The surface that this binder covers is made of short stretches of helix, bearing both charged and small side chains, and a proline-rich loop that begins with an isoleucine. It belongs to a DUF2267 domain-containing protein from Actinomycetes. The binder is a 70-residue minibinder that lays its second and third helices across the site.

Target sequence: MQYDEFITSVGARGVPREEADTLTHATLRVLAERLTGGEAHDLRAQLPGELQADLIPPTPEAEPFGPAEFAQRVARQAKTEEADARQGMVAVLATTQDAVEPGEFDDVLAQLGREYAELIGSAR

Starting binder sequence: MEIEEKIEKVLEIIEKLSGEAKIKLLAQYEQYLEAYEEMKGDPEAYKYFLKRFKEFLEEVEEEYKEEEKQ

The predicted pose of the binder on its target:
Amino acid sequence: MQYDEFITSVGARGVPREEADTLTHATLRVLAERLTGGEAHDLRAQLPGELQADLIPPTPEAEPFGPAEFAQRVARQAKTEEADARQGMVAVLATTQDAVEPGEFDDVLAQLGREYAELIGSAR
Amino acid sequence: MEIEEKIEKVLEIIEKLSGEAKIKLLAQYEQYLEAYEEMKGDPEAYKYFLKRFKEFLEEVEEEYKEEEKQ
Repeated sequence: MQYDEFITSVGARGVPREEADTLTHATLRVLAERLTGGEAHDLRAQLPGELQADLIPPTPEAEPFGPAEFAQRVARQAKTEEADARQGMVAVLATTQDAVEPGEFDDVLAQLGREYAELIGSAR
Repeated sequence: MEIEEKIEKVLEIIEKLSGEAKIKLLAQYEQYLEAYEEMKGDPEAYKYFLKRFKEFLEEVEEEYKEEEKQ
């Protein structure tokens, strides 16, 4: 999936067009905090070049926060309201699932946990 | 060049650190070195890599700014 297709798909999931780029970058950066470095590496290899640098892990260890904290971090990075950040988070994660090999996203979901899987599944 | 000067300063900071702080910062720096090798051949990826790397270097400088004065 190319960058423009990725952003279009995020917008199709209810994210305002003027925020889709910003929320995509912010969500992937927060995802890099939540995943182990090996998983972030494997995931970014399947994303458009414009998004790969977002998945450079900022810490040596993954931080095991849940979806509420995830959304709060997205809101801070995107400088947007928490409700928009939550919508953006779910849209971006669902688009990432469509963009990569199913086995790769299964590994991501295993690290994220059931709460995230339910949120992403409902966005489809 | 600005980024080269920032790299030199960050490496000096790392050299002066010890213990967990040094290990953590080296591990973060090595993540960027790995990403550089991956992304340097793709113009779109490399453009965003440089932005992220510059941000990282600036954050390290800001966090350890006082150590330059000894």

All structures and changes in binding described here come from computation, not experiment. Each variant is built on and compared with the current lead, the best design so far.

## Tyrosine 48 to glutamine

Tyr48, on the binder's third helix, rests against the target's His25 and Glu50. With glutamine in its place, predicted affinity is essentially unchanged, and the starting design remains the current lead. Gln48 keeps only the Glu50 contact, while binder Arg52 gains a hydrogen bond to the backbone of target Asp54, which may offset the loss.

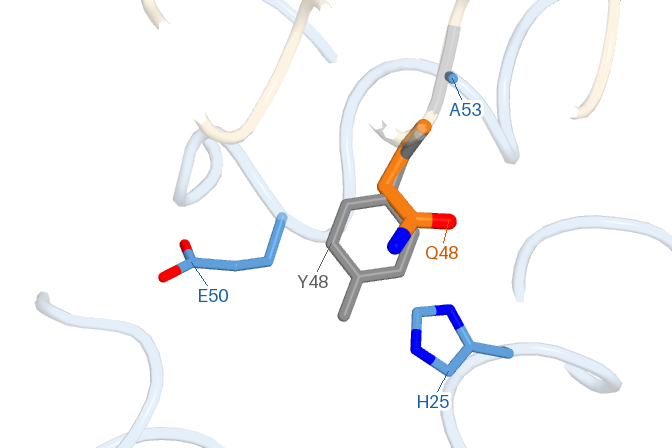
Tyrosine 48 (gray) to glutamine (orange), with the target's His25, Glu50 and Ala53 in blue. In every panel, a dashed line is a polar contact in that particular model; some don't hold up in repeat predictions, and the text doesn't count them.

## Glutamate 38 to leucine

Glu38, on the binder's second helix, forms a hydrogen bond with target His41 and a salt bridge with target Arg44. The leucine variant is far less likely to bind, by the model, and is dropped. It cannot be placed reliably on the target, probably because a hydrocarbon side chain supplies neither polar interaction.

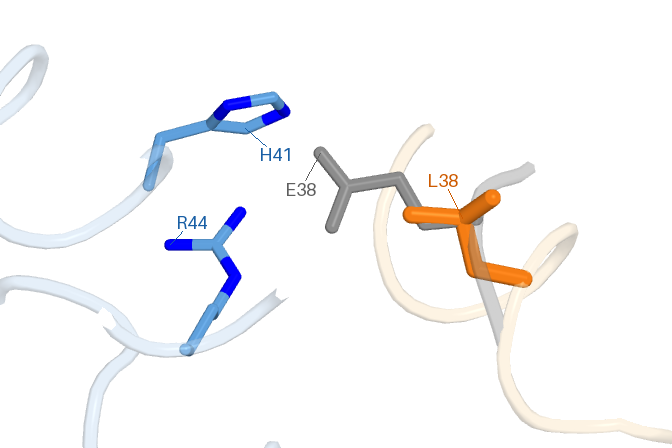
Glutamate 38 to leucine, beside target His41 and Arg44.

## Methionine 39 to tyrosine

The binder's Met39 lies across target Gln52, Ala53 and Ile56. Predicted affinity decreases with tyrosine, so methionine stays. Tyr39 hydrogen-bonds to target Arg44 and Gln52 but leaves Ala53 and Ile56, and binder Glu44 and Tyr48 also lose contacts. The rigid ring seems to fit this patch less well than a flexible nonpolar chain.

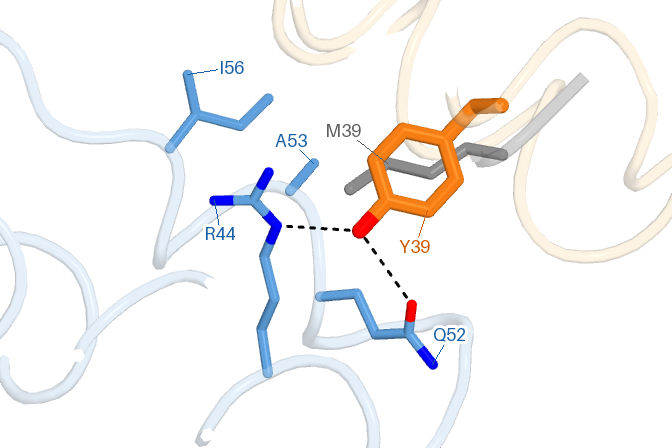
Methionine 39 to tyrosine, among target Arg44, Gln52, Ala53 and Ile56.

## Arginine 52 to leucine

Arg52, on the binder's third helix, touches target Ala53, hydrogen-bonds to the target's Ile56 backbone and lies against its like-charged Arg29. Leucine leaves predicted affinity about level and is not adopted. It touches only Ala53, while binder Tyr48 gains hydrogen bonds to target His25 and Asp54. These bonds and the relief of repulsion may balance the lost contacts.

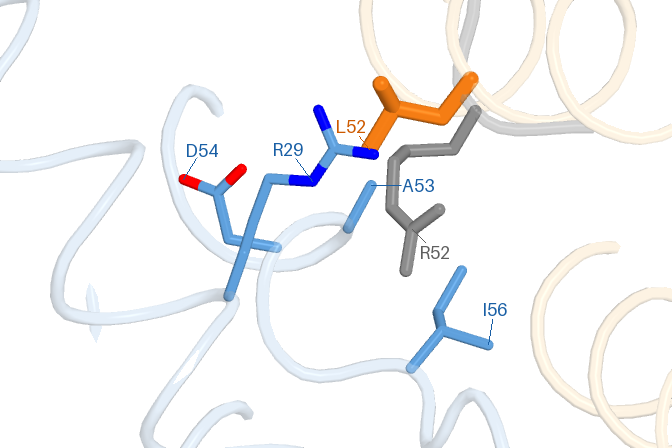
Arginine 52 to leucine, with target Arg29, Ala53, Asp54 and Ile56.

## Glutamate 44 to alanine, alanine 45 to leucine

Early in the binder's third helix, Glu44 meets the target's like-charged Glu50, and Ala45 sits on target Gly49. Together the substitutions decrease predicted affinity, and neither is kept. No dependable binding geometry emerges. Leucine may be too bulky against the glycine, although the two effects cannot be separated.

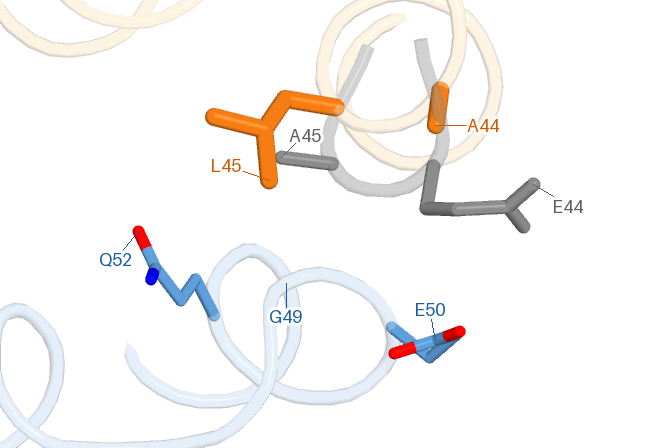
Glutamate 44 to alanine and alanine 45 to leucine, near target Gly49, Glu50 and Gln52.

## Aspartate 42 to threonine

Asp42, in the loop between the binder's contact helices, only grazes target Gly49. With threonine, predicted affinity increases greatly, and this variant becomes the current lead. Thr42 has no persistent target contact, so the effect looks indirect. Binder Arg52 gains a hydrogen bond to the target's Asp54 backbone, and the charge of binder Glu44 no longer lies close to target Glu50. An adjusted loop, or less negative charge near an acidic patch, could be responsible.

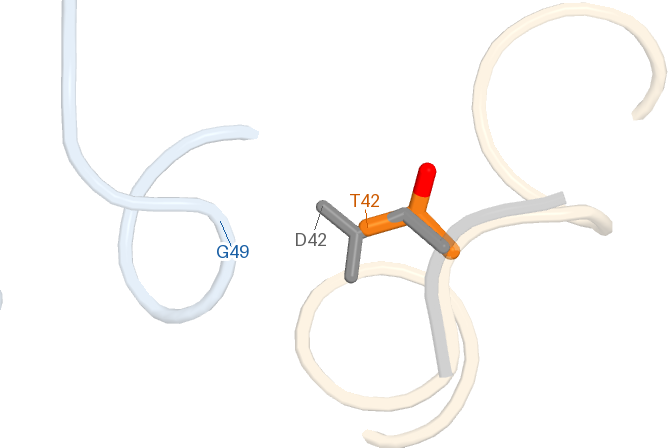
Aspartate 42 to threonine, near target Gly49.

## Arginine 52 to asparagine

In the current lead, Arg52 still lies against target Arg29 and hydrogen-bonds to the backbone of target Ala53 and Asp54. Asparagine makes the design less likely to bind, by the model, and is set aside. Asn52 bonds to Arg29 and the Ala53 backbone but loses Asp54 and the packing on Ala53. Since leucine kept that packing and was tolerated, nonpolar contact may matter more here than removing a like charge.

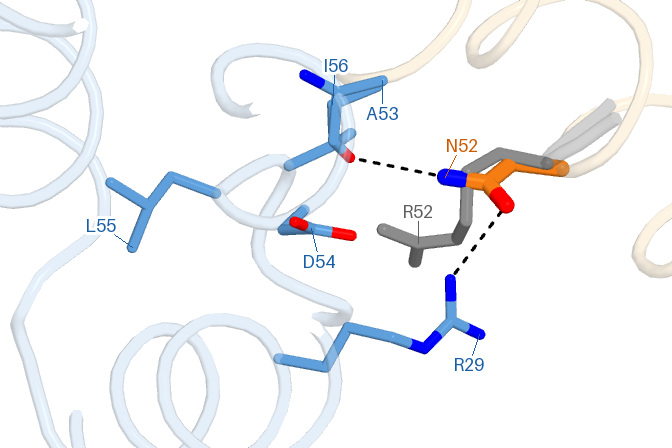
Arginine 52 to asparagine, with target Arg29, Ala53 and Asp54.

## Glutamine 28 to valine

Gln28, on the binder's second helix, touches target Pro58 and hydrogen-bonds to its backbone. Valine brings a large increase in predicted affinity and joins Thr42 in the current lead. Val28 gives up the hydrogen bond but nestles against both Pro58 and Thr59 of the target. A compact nonpolar group plausibly suits this loop better than a flexible amide that must shed water to bind.

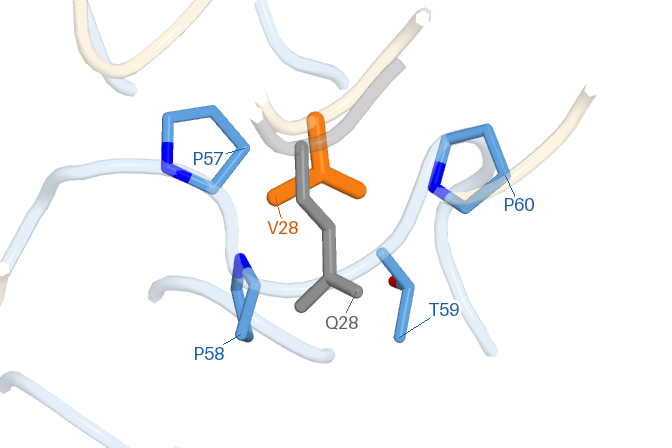
Glutamine 28 to valine, along target Pro57, Pro58, Thr59 and Pro60.

## Tyrosine 32 to phenylalanine

The binder's Tyr32 leans on target Ile56. Removing its hydroxyl makes no appreciable difference to predicted affinity, and tyrosine is retained. Phe32 keeps the contact, suggesting that the ring does the work.

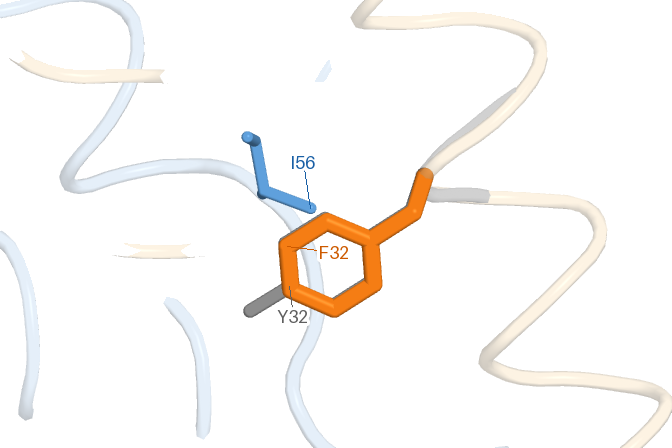
Tyrosine 32 to phenylalanine, beside target Ile56.

## Alanine 45 to histidine

Binder Ala45 sits against target Gly49. Predicted affinity decreases sharply with histidine, which is discarded. The model finds no convincing placement for this variant. Glycine allows a very close approach, and a space that fits a methyl group probably cannot hold a ring.

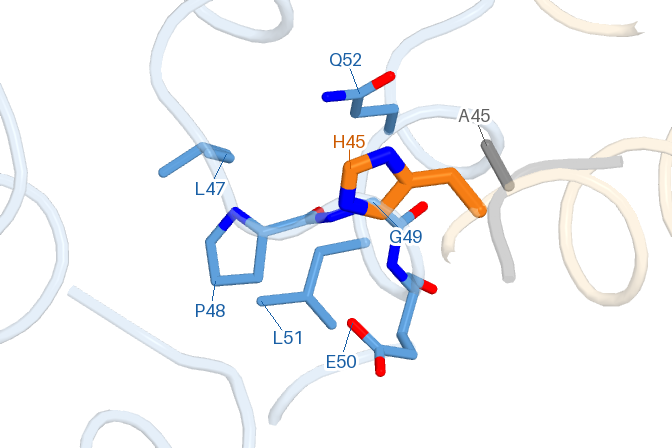
Alanine 45 to histidine, laid onto the earlier design's pose, near target Pro48, Gly49 and Glu50.

## Valine 10 to threonine

Val10, on the binder's first helix, makes no lasting contact with the target. Predicted affinity holds steady with threonine, and the current lead stands. Thr10 is similar in shape and also lies away from the interface, which likely explains the indifference.

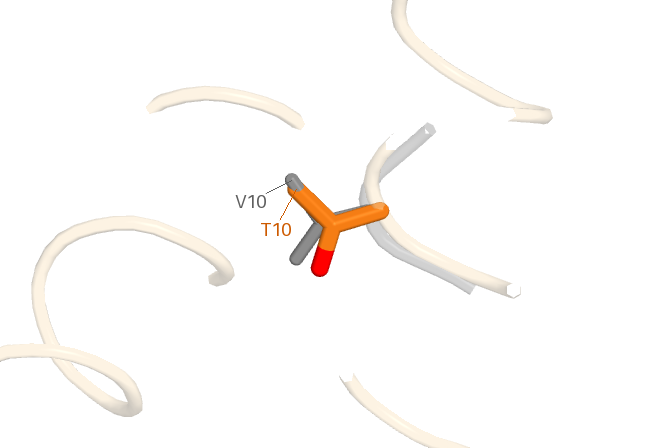
Valine 10 to threonine, with no target residue close enough to draw.

## Glutamine 31 to serine, alanine 45 to glutamine

The binder's Gln31 touches target Pro57, and its Ala45 touches target Gly49. By the model, the double variant is much less likely to bind, and it goes no further. Its position on the target is uncertain. Crowding at binder position 45 would agree with the histidine result, but shortening residue 31 may also contribute.

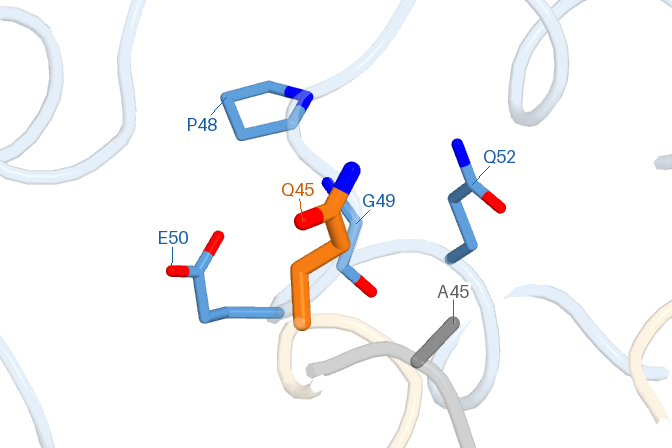
Alanine 45 to glutamine, laid onto the earlier design's pose, near target Gly49, Glu50 and Gln52.

## Glutamate 44 to methionine

Binder Glu44 now rests on target Gly49 and Glu50. Methionine gives much the same predicted affinity and is not carried forward. Met44 touches only Glu50, while binder Met39 gains contact with target Arg44. The charge at position 44 appears to matter little in this lead.

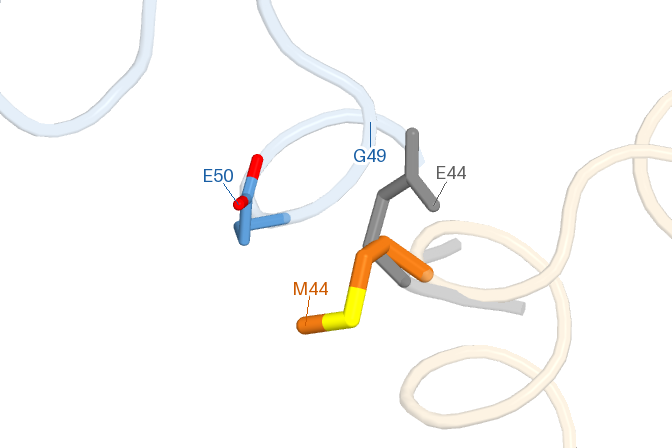
Glutamate 44 to methionine, beside target Gly49 and Glu50.

## Lysine 24 to arginine, glutamine 31 to asparagine

On the binder's second helix, Lys24 meets target Pro60 and Gln31 meets target Pro57. Predicted affinity increases, and both substitutions enter the current lead. Each new residue keeps its proline contact, and Asn31 adds a hydrogen bond to the Pro57 backbone. Target Arg44 also gains a salt bridge with binder Glu34 and a contact with binder Met39. The shorter amide may help the helix settle, but neither substitution can be credited alone.

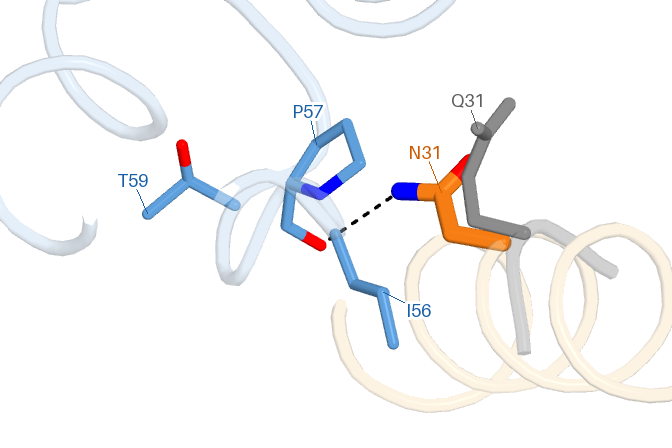
Glutamine 31 to asparagine, with target Ile56, Pro57 and Thr59.

## Glutamate 44 to isoleucine

Glu44 of the new lead still touches target Gly49 and Glu50. Isoleucine scarcely alters predicted affinity, so glutamate stays. Ile44 preserves both contacts, although binder Met39 parts from target Arg44. Extra nonpolar surface here apparently earns nothing.

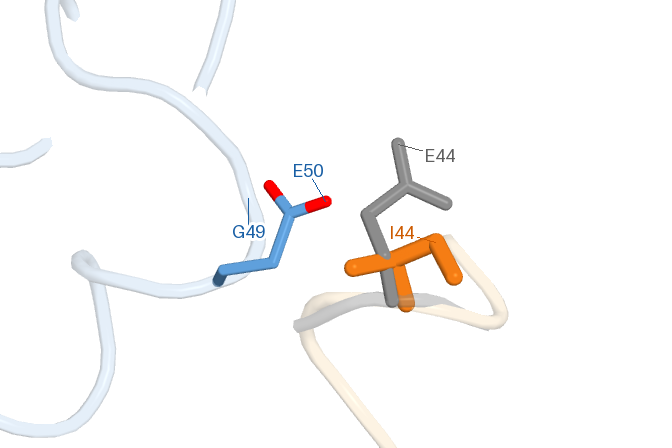
Glutamate 44 to isoleucine, beside target Gly49 and Glu50.

## Glutamate 44 to valine

The smaller valine replaces the same binder glutamate over target Gly49 and Glu50. Again predicted affinity is about the same, and the current lead is unchanged. The contacts mirror those of the isoleucine variant, suggesting a permissive position.

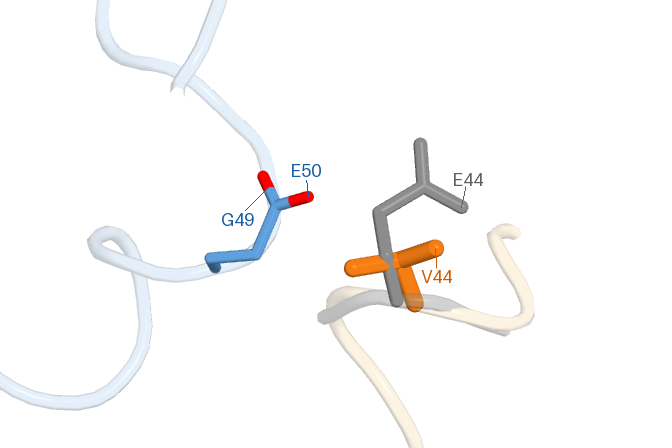
Glutamate 44 to valine, beside target Gly49 and Glu50.

## Glutamate 38 to asparagine, alanine 45 to histidine

Binder Glu38 pairs with target Arg44, and binder Ala45 sits on target Gly49. A steep decrease in predicted affinity follows, and the pair is rejected. The binder shifts: Asn38 hydrogen-bonds to target Gln52, His45 meets target Tyr3 and Glu50, and binder Ala27 and Val28 lose hold of the proline-rich loop. The missing salt bridge and the added bulk could both contribute.

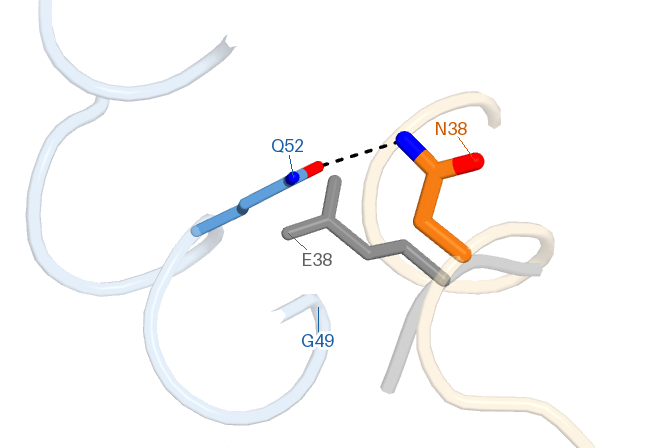
Glutamate 38 to asparagine, with the old binder laid onto the new pose, near target Gly49 and Gln52.

## The resulting design

The best design carries four substitutions: lysine 24 to arginine, glutamine 28 to valine, glutamine 31 to asparagine and aspartate 42 to threonine. By the model, it is far more likely to bind than the starting design, and its interface is predicted with confidence.

Final binder sequence: MEIEEKIEKVLEIIEKLSGEAKIRLLAVYENYLEAYEEMKGTPEAYKYFLKRFKEFLEEVEEEYKEEEKQ

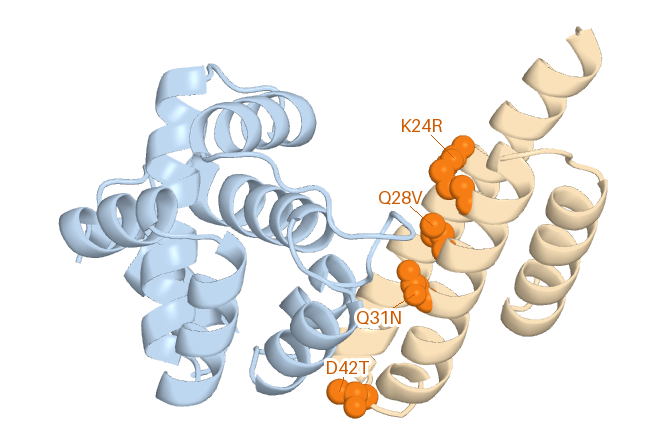
The final complex, with the target in pale blue, the binder in pale orange and side chains that differ from the start as orange spheres.

The predictions favor a binder whose second helix fits closely along the target's proline-rich loop, with a compact nonpolar residue at position 28 and, as a pair, arginine at 24 and asparagine at 31. Target Ile56 is covered by binder Ala35, Met39, Phe49 and an aromatic ring at 32, while glutamate at 38 answers target Arg44. On the third helix, the predictions favor alanine at 45, facing target Gly49, and a side chain at 52 able to lie against target Ala53. In the connecting loop, threonine is strongly preferred to aspartate at 42, despite making no lasting contact.

Binder positions 10, 44 and 48 tolerate the single substitutions tried, without predicted gain. The changes to avoid, by the model, are added bulk at 45, loss of the acid at 38, tyrosine at 39 and a short polar residue at 52.